The starting design is a minibinder of 94 residues, a bundle of three helices with a short loop at its front end. Its target is a universal stress protein from Gammaproteobacteria, and the sequence shown may be one domain of it.

Target sequence: MAIYQHILVAIDLHPTCDEIILKRAHELATMNNATLSAIHAVEHINAYGVAQAYPAVMDLEGEMCAEARKQLAELSSKFSIPADRQYVEVGSPKVVILDKLKKLKSDLIIIGSHGRHGIGILFGSTASAVIHHLTCDALVIKIPDHKIT

Starting design: SMTIAELMEMFSEKLDALIKHPDEEVEIKLGALHRQARLLKRAFLNHLERQLKEAKGDKKAIKEIKKQRKEVEEFFDEQFEKIEKFAKEIDAAN

This is the structural model for those sequences.
Amino acid sequence: MAIYQHILVAIDLHPTCDEIILKRAHELATMNNATLSAIHAVEHINAYGVAQAYPAVMDLEGEMCAEARKQLAELSSKFSIPADRQYVEVGSPKVVILDKLKKLKSDLIIIGSHGRHGIGILFGSTASAVIHHLTCDALVIKIPDHKIT
Amino acid sequence: SMTIAELMEMFSEKLDALIKHPDEEVEIKLGALHRQARLLKRAFLNHLERQLKEAKGDKKAIKEIKKQRKEVEEFFDEQFEKIEKFAKEIDAAN
Repeated sequence: MAIYQHILVAIDLHPTCDEIILKRAHELATMNNATLSAIHAVEHINAYGVAQAYPAVMDLEGEMCAEARKQLAELSSKFSIPADRQYVEVGSPKVVILDKLKKLKSDLIIIGSHGRHGIGILFGSTASAVIHHLTCDALVIKIPDHKIT
Repeated sequence: SMTIAELMEMFSEKLDALIKHPDEEVEIKLGALHRQARLLKRAFLNHLERQLKEAKGDKKAIKEIKKQRKEVEEFFDEQFEKIEKFAKEIDAAN
């Protein structure tokens, strides 16, 4: 019987939906006396066709990461996830999440899944990107469509 | 150096290309663009707010920064509307 010791939760930075996911992750971590870590992936700026970091008007990746860290910290503080277990990483969700699972030796990943109707398809992409590549257990938390807006 | 306007145009071109030529991963890619747009908007507005504070007393610079702020807000409103409209079209086609 598996006892989870190291749980990672993937967060899309949508406060309403992510609070549902984080509440479940917190409850499961408490029940298992497990560590809980949270992660958000920030896409590379070169995904916009910029091949190098020209001296842009700002450090765009740095600014996006700073904003993501602020939002992740606000969400995570509600669920007792300390700052040293909050991760903002640059890259695709697949690469970033799979790499972090290995580094933390996580035995469970928790991911939200939204309905595939209307704008709900915008909020389920992380699970789709990762699920077929996992080497640990996954818990997919279904988010009702009426909670997305 | 690339301006905010040039970065916004590059985002728009990527979104327009996805809408015009969707593939098997369109839902994943559209979700990614939606997340990026949220963070980009905030990054641009934060940068302009810092410039506004630094421009204290320079009326011409303040006017230009406020114009850029309005352009950023209008651009991302338009991009979010495009993304949401396309998401509904994908759903209706299923």

Helix 2 of the binder lies at the center of the interface. Its L39 and L40 rest on a nonpolar patch of the target that includes V42, L60, M64 and A68, while R42 and R50 sit by the target's acidic E67 and E63. The binder's front loop and helix 1 cover target residues around V50 and P55 to M58. Helix 3 lies along the other edge, near H117 to L122.

Everything below, structures and outcomes alike, is computed by a model; no assay has tested any of it. Each design is compared with the reference, the best design so far, and replaces it only if its predicted binding is stronger.

## K14R on helix 1

K14 sits on helix 1 of the binder, making only slight contact with the target's Y48. K14R keeps the positive charge but changes the shape of the group that carries it. Does K14R improve binding to the target?

Prediction: Yes, binding is expected to improve, and K14R joins the reference.

R14 now lies against Y48, and the binder's Q36 gains contact with M64. A likely reason is that arginine's broad, flat end covers an aromatic ring better than lysine's smaller tip.

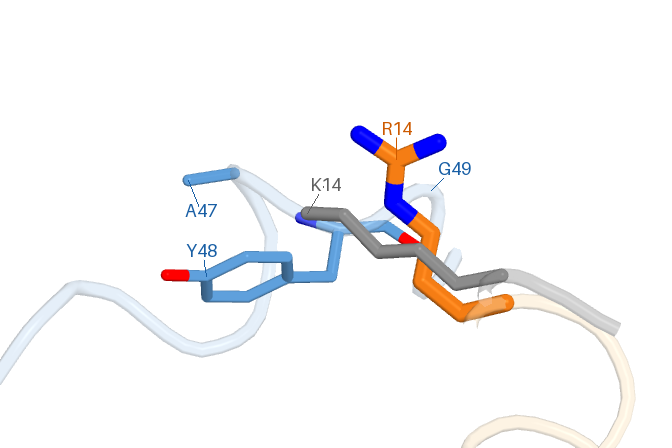
Close-up of K14R, with the old side chain in gray, the new one in orange and target residues A47, Y48 and G49 in blue. The close-ups each come from a single predicted structure, whose polar contacts are dashed; some don't hold up in repeat predictions, and the text doesn't count them.

## S1A/F44W, front loop and helix 2

In the reference, S1 touches P55 and A56 of the target, and F44 on helix 2 covers M58 and L60. One mutation trims a small polar residue; the other enlarges an aromatic one. Hypothetically, would S1A/F44W make this binder worse at binding the target or better?

Prediction: Worse. The reference stays as it was.

A1 only grazes V57, and W44 keeps M58 but loses L60. The backbone hydrogen bonds from M2 to P55 and V57 disappear, as does H47's contact with M58. Tryptophan may be too large to settle over L60, but the two mutations are not tested apart.

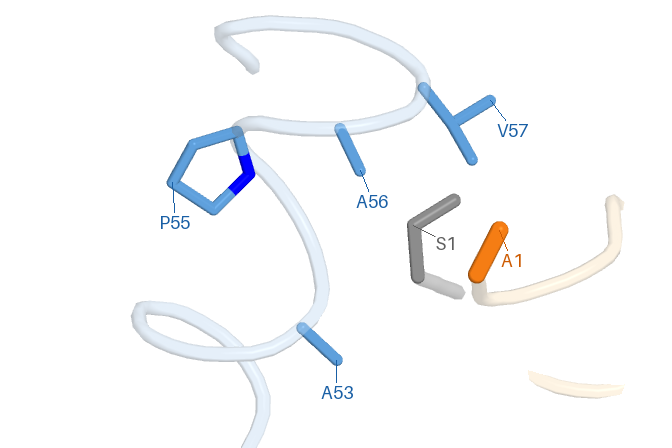
Close-up of S1A, with target residues A53, P55, A56 and V57.

## M2Y/E84M, front loop and helix 3

M2 makes backbone hydrogen bonds with the target's P55 and V57 and rests on A56. Across the interface, E84 on helix 3 touches I119. Would the M2Y/E84M variant outcompete the reference for the target?

Prediction: No, plausibly it would lose, so the reference is unchanged.

Y2 reaches V50, Y54 and P55, and M84 touches both I119 and L122. Yet M2's backbone hydrogen bonds are gone, and A87 loses I121. Both new side chains have target contacts, so the contacts alone do not explain the result.

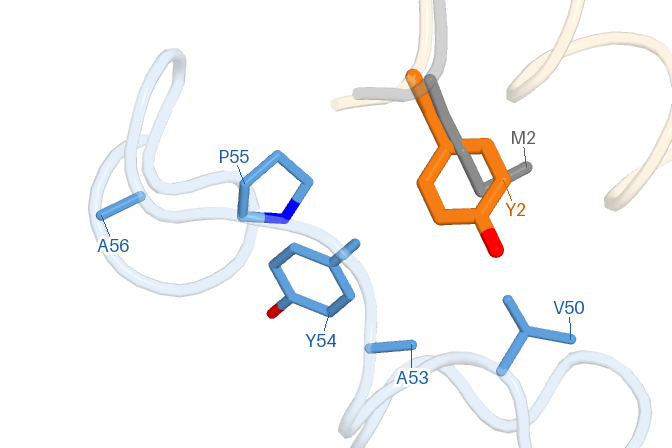
Close-up of M2Y, with target residues V50, A53, Y54, P55 and A56.

## Q36W/I83M, helices 2 and 3

Q36 on helix 2 touches the target's M64, and I83 on helix 3 rests on L122. Pick the right word for the Q36W/I83M variant's binding: stronger or weaker?

Prediction: Weaker. The reference carries on without these mutations.

W36 spreads over I45, Y48 and M64, while M83 barely keeps its hold on L122. One possible reason is that flexible methionine fills the space beside L122 less well than isoleucine. Whatever W36 contributes, its wider contact does not bring the pair up to the reference.

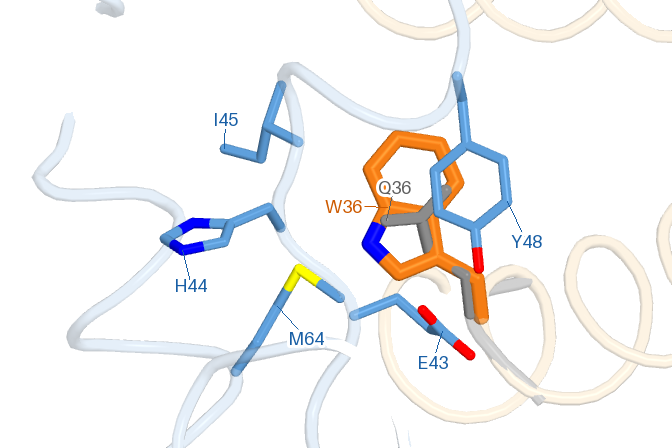
Close-up of Q36W, with target residues E43, H44, I45, Y48 and M64.

## L39M at the middle of helix 2

L39 touches four target residues: V42, M64, E67 and A68. L39M swaps a branched nonpolar side chain for a longer, more flexible one. A colleague thinks this variant binds the target more poorly than the reference. Is that true?

Prediction: Yes, your colleague is right, and the predicted loss is large. L39 stays.

M39 keeps only M64. The M2 backbone hydrogen bonds and L7's contact with L60 also vanish, while A32 gains Y48. With only one mutation made, the drop belongs to it: leucine's compact, branched shape probably fills this nonpolar pocket better.

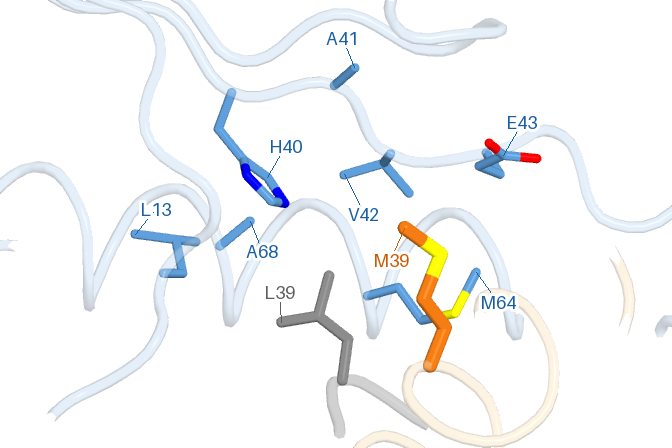
Close-up of L39M, with target residues L13, H40, A41, V42, E43, M64 and A68.

## L40I/A43V, neighbors on helix 2

L40 rests on L60 and M64 of the target. One turn along, the small A43 touches E63. Is the L40I/A43V variant an improvement over the reference for binding the target?

Prediction: Yes, an improvement. Both mutations enter the reference.

I40 keeps L60 and M64, while V43 touches E63, M64 and E67. M10 gains V57, and R14 gains I45 and V50. M2's backbone hydrogen bonds are lost, along with R35's contact with D12, so neither is indispensable to a better prediction. Valine's extra nonpolar surface probably helps, though the pair is not separated.

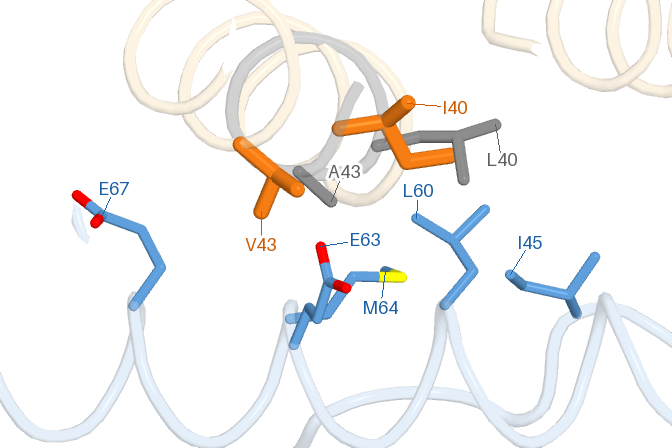
Close-up of A43V and L40I, with target residues I45, L60, E63, M64 and E67.

## S1Q/R35L, front loop and helix 2

In the new reference, S1 has no steady target contact. R35 forms a salt bridge with the target's E43. Does S1Q/R35L improve binding to the target?

Prediction: No, it is expected to make binding worse. R35 and S1 remain.

Q1 brushes P55, A56 and V57, and L35 sits against D12. R38 gains H14, V43 gains L60 and F44 gains M58, but M2 loses A56, M10 loses V57 and R14 loses I45. The likely cost is electrostatic: leucine cannot pair with E43.

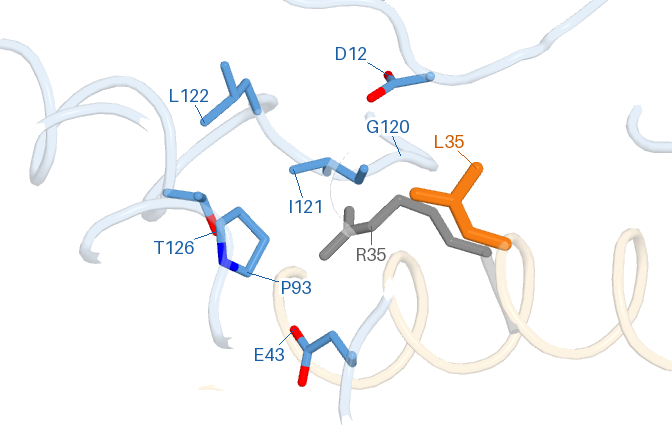
Close-up of R35L, with target residues D12, E43, P93, G120, I121, L122 and T126.

## E9R on helix 1

E9 has no steady contact with the target. E9R reverses its charge. Hypothetically, would this mutation make the binder worse at binding the target or better?

Prediction: Neither better nor worse. The reference keeps E9.

R9 has no steady target contact either. Elsewhere, L7 gains Y54, and F44 and H47 gain M58. M2 loses A56, M10 loses V57, and R14 loses a hydrogen bond to the backbone of I45. A residue away from the interface probably has little say in binding, even when its charge flips.

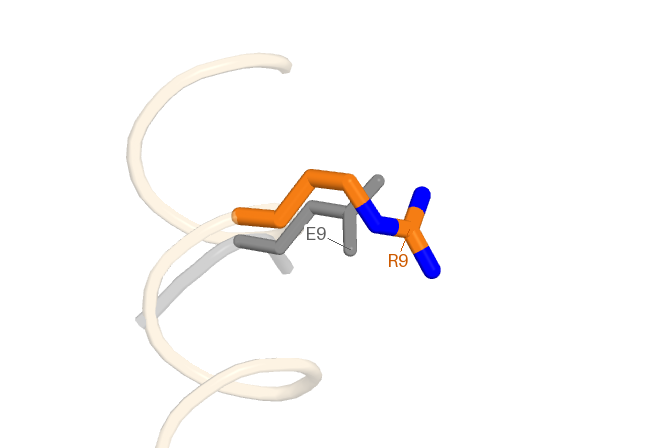
Close-up of E9R, with no target residue close enough to be drawn.

## E27D/I90E, helices 2 and 3

E27 on helix 2 and I90 on helix 3 both rest on the target's I121. One mutation shortens an acidic side chain; the other replaces a nonpolar residue with an acidic one. Would the E27D/I90E variant outcompete the reference for the target?

Prediction: Plausibly not; they look evenly matched. The reference does not change.

D27 makes slight contact with R116, F123 and S125, and E90 with R116. The whole binder shifts: M2 moves from A56 to P55, L7 from L60 to Y54, Q36 gains E43 and M10 loses V57. Acidic groups near the positive R116 may offset the lost contact with I121.

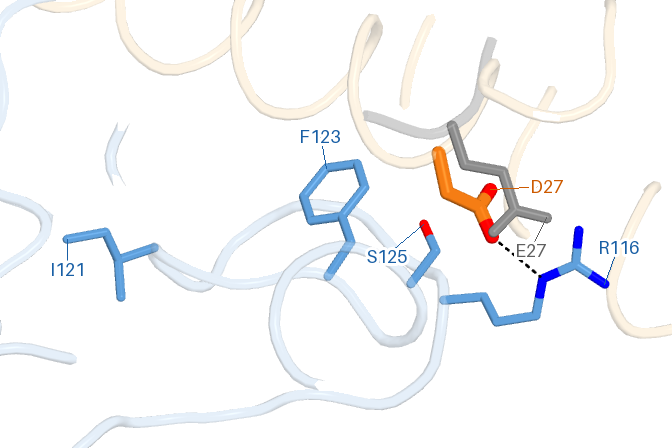
Close-up of E27D, with target residues R116, I121, F123 and S125.

## F44Y/N46D on helix 2

F44 makes only slight contact with L60 in this reference. N46 hydrogen-bonds to the target's E67. Pick the right word for the F44Y/N46D variant's binding: stronger or weaker?

Prediction: Weaker. F44 and N46 stay.

Y44 rests more fully on L60, but D46 now sits close to E67 with the same negative charge. R35 gains D12, while M10 loses V57 and R14 loses I45 and V50. Repulsion between D46 and E67 is the likelier cost, although F44Y is not tested alone.

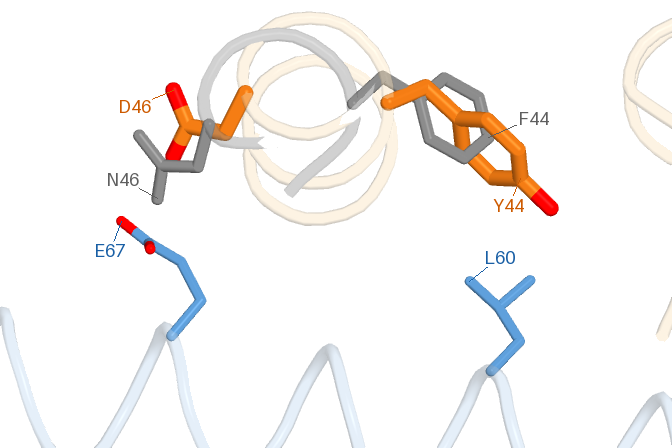
Close-up of N46D and F44Y, with target residues L60 and E67.

## E27M/N46L on helix 2

The same two kinds of contact are at stake: E27 against I121, and N46 hydrogen-bonded to E67. Both mutations replace a polar side chain with a nonpolar one. A colleague suspects that this variant binds more poorly than the reference. Is that so?

Prediction: Yes, your colleague is right, by a wide margin. The reference is kept.

M27 still touches I121, and L46 covers L60 and M64. The binder shifts, however. S1 gains P55, M2 gains a backbone hydrogen bond with A53, and I4 gains Y54, while M2 loses A56, L7 loses L60 and M10 loses V57. Leucine cannot replace N46's hydrogen bond to E67, which may account for part of the loss.

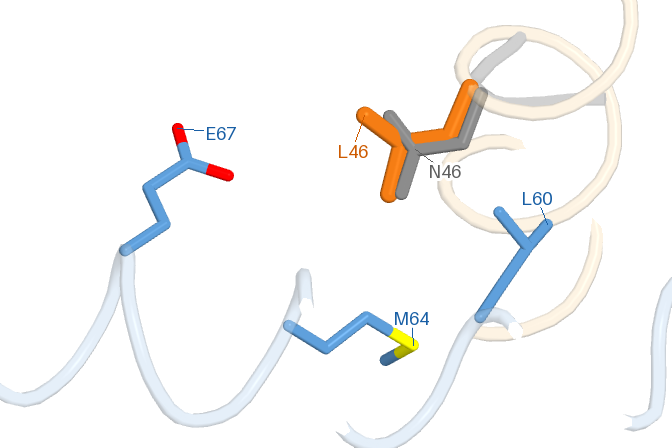
Close-up of N46L, with the old binder laid onto the new pose and target residues L60, M64 and E67.

## V43R/D91Y, helices 2 and 3

V43 touches E63, M64 and E67. D91 on helix 3 rests on H117, and its side chain hydrogen-bonds to the backbone of G118. Is the V43R/D91Y variant an improvement over the reference for binding the target?

Prediction: No, it's a step backward, and a large one. Neither mutation is kept.

The model cannot place this binder reliably, so its new contacts cannot be read or used as an explanation. An arginine near E63 and E67 might look attractive on charge alone, but this pair offers no support for it.

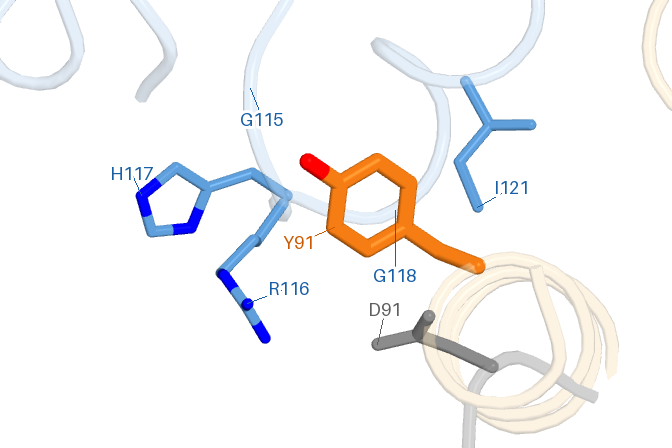
Close-up of D91Y, with target residues G115, R116, H117, G118 and I121.

## A32P/R42A on helix 2

A32 touches the target's Y48, and R42 lies against E67. Does A32P/R42A improve binding to the target?

Prediction: No, it is expected to make binding worse. A32 and R42 stay.

P32 moves to E43, and A42 still touches E67. The binder shifts: H34 gains I119 and R35 gains a salt bridge with D12, but L7 loses L60, M10 loses V57, and R14 loses its hydrogen bond to the backbone of I45. Proline generally suits the middle of a helix poorly, which may contribute; the share due to R42A is unknown.

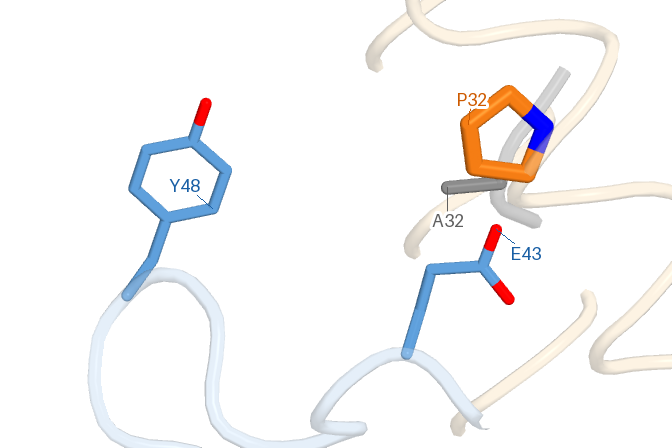
Close-up of A32P, with target residues E43 and Y48.

## H47R/D91E, helices 2 and 3

H47 has no steady target contact in the reference. D91 touches H117 and hydrogen-bonds to the backbone of G118. Hypothetically, would H47R/D91E make this binder worse at binding the target or better?

Prediction: Better. Both mutations join the reference.

R47 forms a salt bridge with the target's E63, while E91 has no steady contact. R38 gains H14, and V43 and F44 both gain L60. The new pairing of opposite charges at E63 is the likeliest benefit, apparently enough to outweigh the contacts lost at position 91.

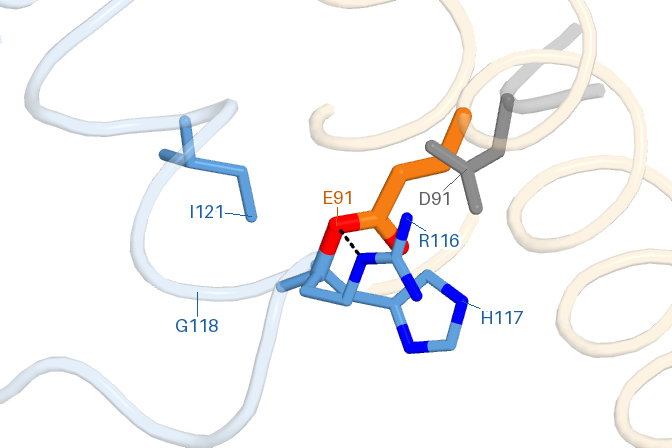
Close-up of D91E, with target residues R116, H117, G118 and I121.

## K29Q/A32Q on helix 2

K29 has no steady target contact, and A32 only grazes E43. Would the K29Q/A32Q variant outcompete the reference for the target?

Prediction: Plausibly not; they look evenly matched. The reference stands.

Q29 still touches nothing steadily. Q32 hydrogen-bonds to E43 and rests against it, and M2 gains A53, but F44 loses L60. The new polar contact may simply be balanced by that nonpolar loss.

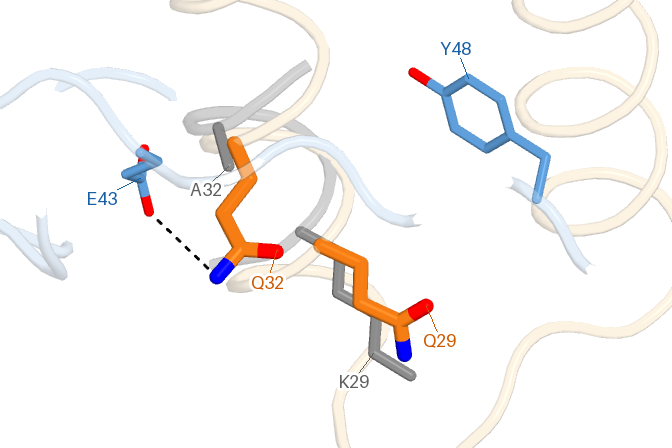
Close-up of A32Q and K29Q, with target residues E43 and Y48.

## The final design

The best design overall carries K14R, L40I, A43V, H47R and D91E. Its predicted binding is far stronger than the starting design's, and its modelled interface is confident.

Final design: SMTIAELMEMFSERLDALIKHPDEEVEIKLGALHRQARLIKRVFLNRLERQLKEAKGDKKAIKEIKKQRKEVEEFFDEQFEKIEKFAKEIEAAN

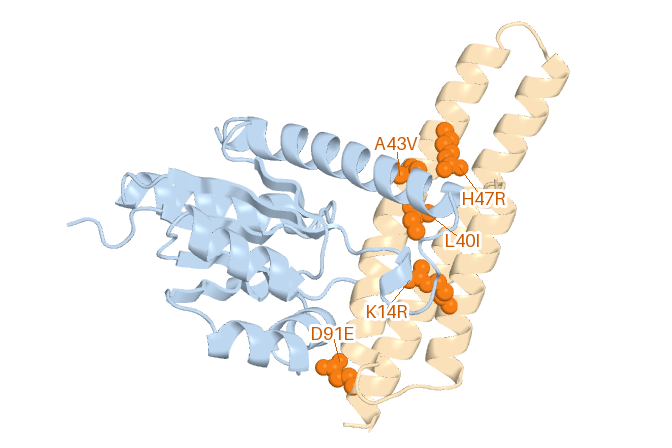
The whole final complex, with the target in pale blue, the binder in pale orange and the side chains that differ from the start as orange spheres.

## What this target wants from a binder

The predictions favor a helix whose middle is nonpolar and whose flanks are positively charged.

The nonpolar core is L39, I40, V43 and F44, facing the target's V42, L60, M64 and A68. Position 39 gives the clearest lesson: keep leucine, since methionine alone costs a great deal. Isoleucine at 40 and valine at 43 are favored as a pair. At 44, phenylalanine is the safe choice; tryptophan and tyrosine both appear in weaker designs, each with another mutation.

Around that core, the target's acidic D12, E43, E63 and E67 call for positive or hydrogen-bonding partners. R35 pairs with E43, and R47 and R50 pair with E63. R42 lies against E67, and N46 hydrogen-bonds to it. Avoid an acidic or nonpolar residue at 46 and a leucine at 35, though each was tested only alongside another mutation. Positive charge is not welcome everywhere: arginine at 43 appears in a much weaker design.

At the edges, Q36 and R38 hydrogen-bond to the backbone of H44 and D12, while M2 and M10 add nonpolar contact at A56 and V50. Arginine at 14 is favored over lysine, although its contact with Y48 is not a steady feature of the final interface. Helix 3 contributes less, mainly K88 against H117. Mutations that touch nothing, such as E9R, are expected to change little.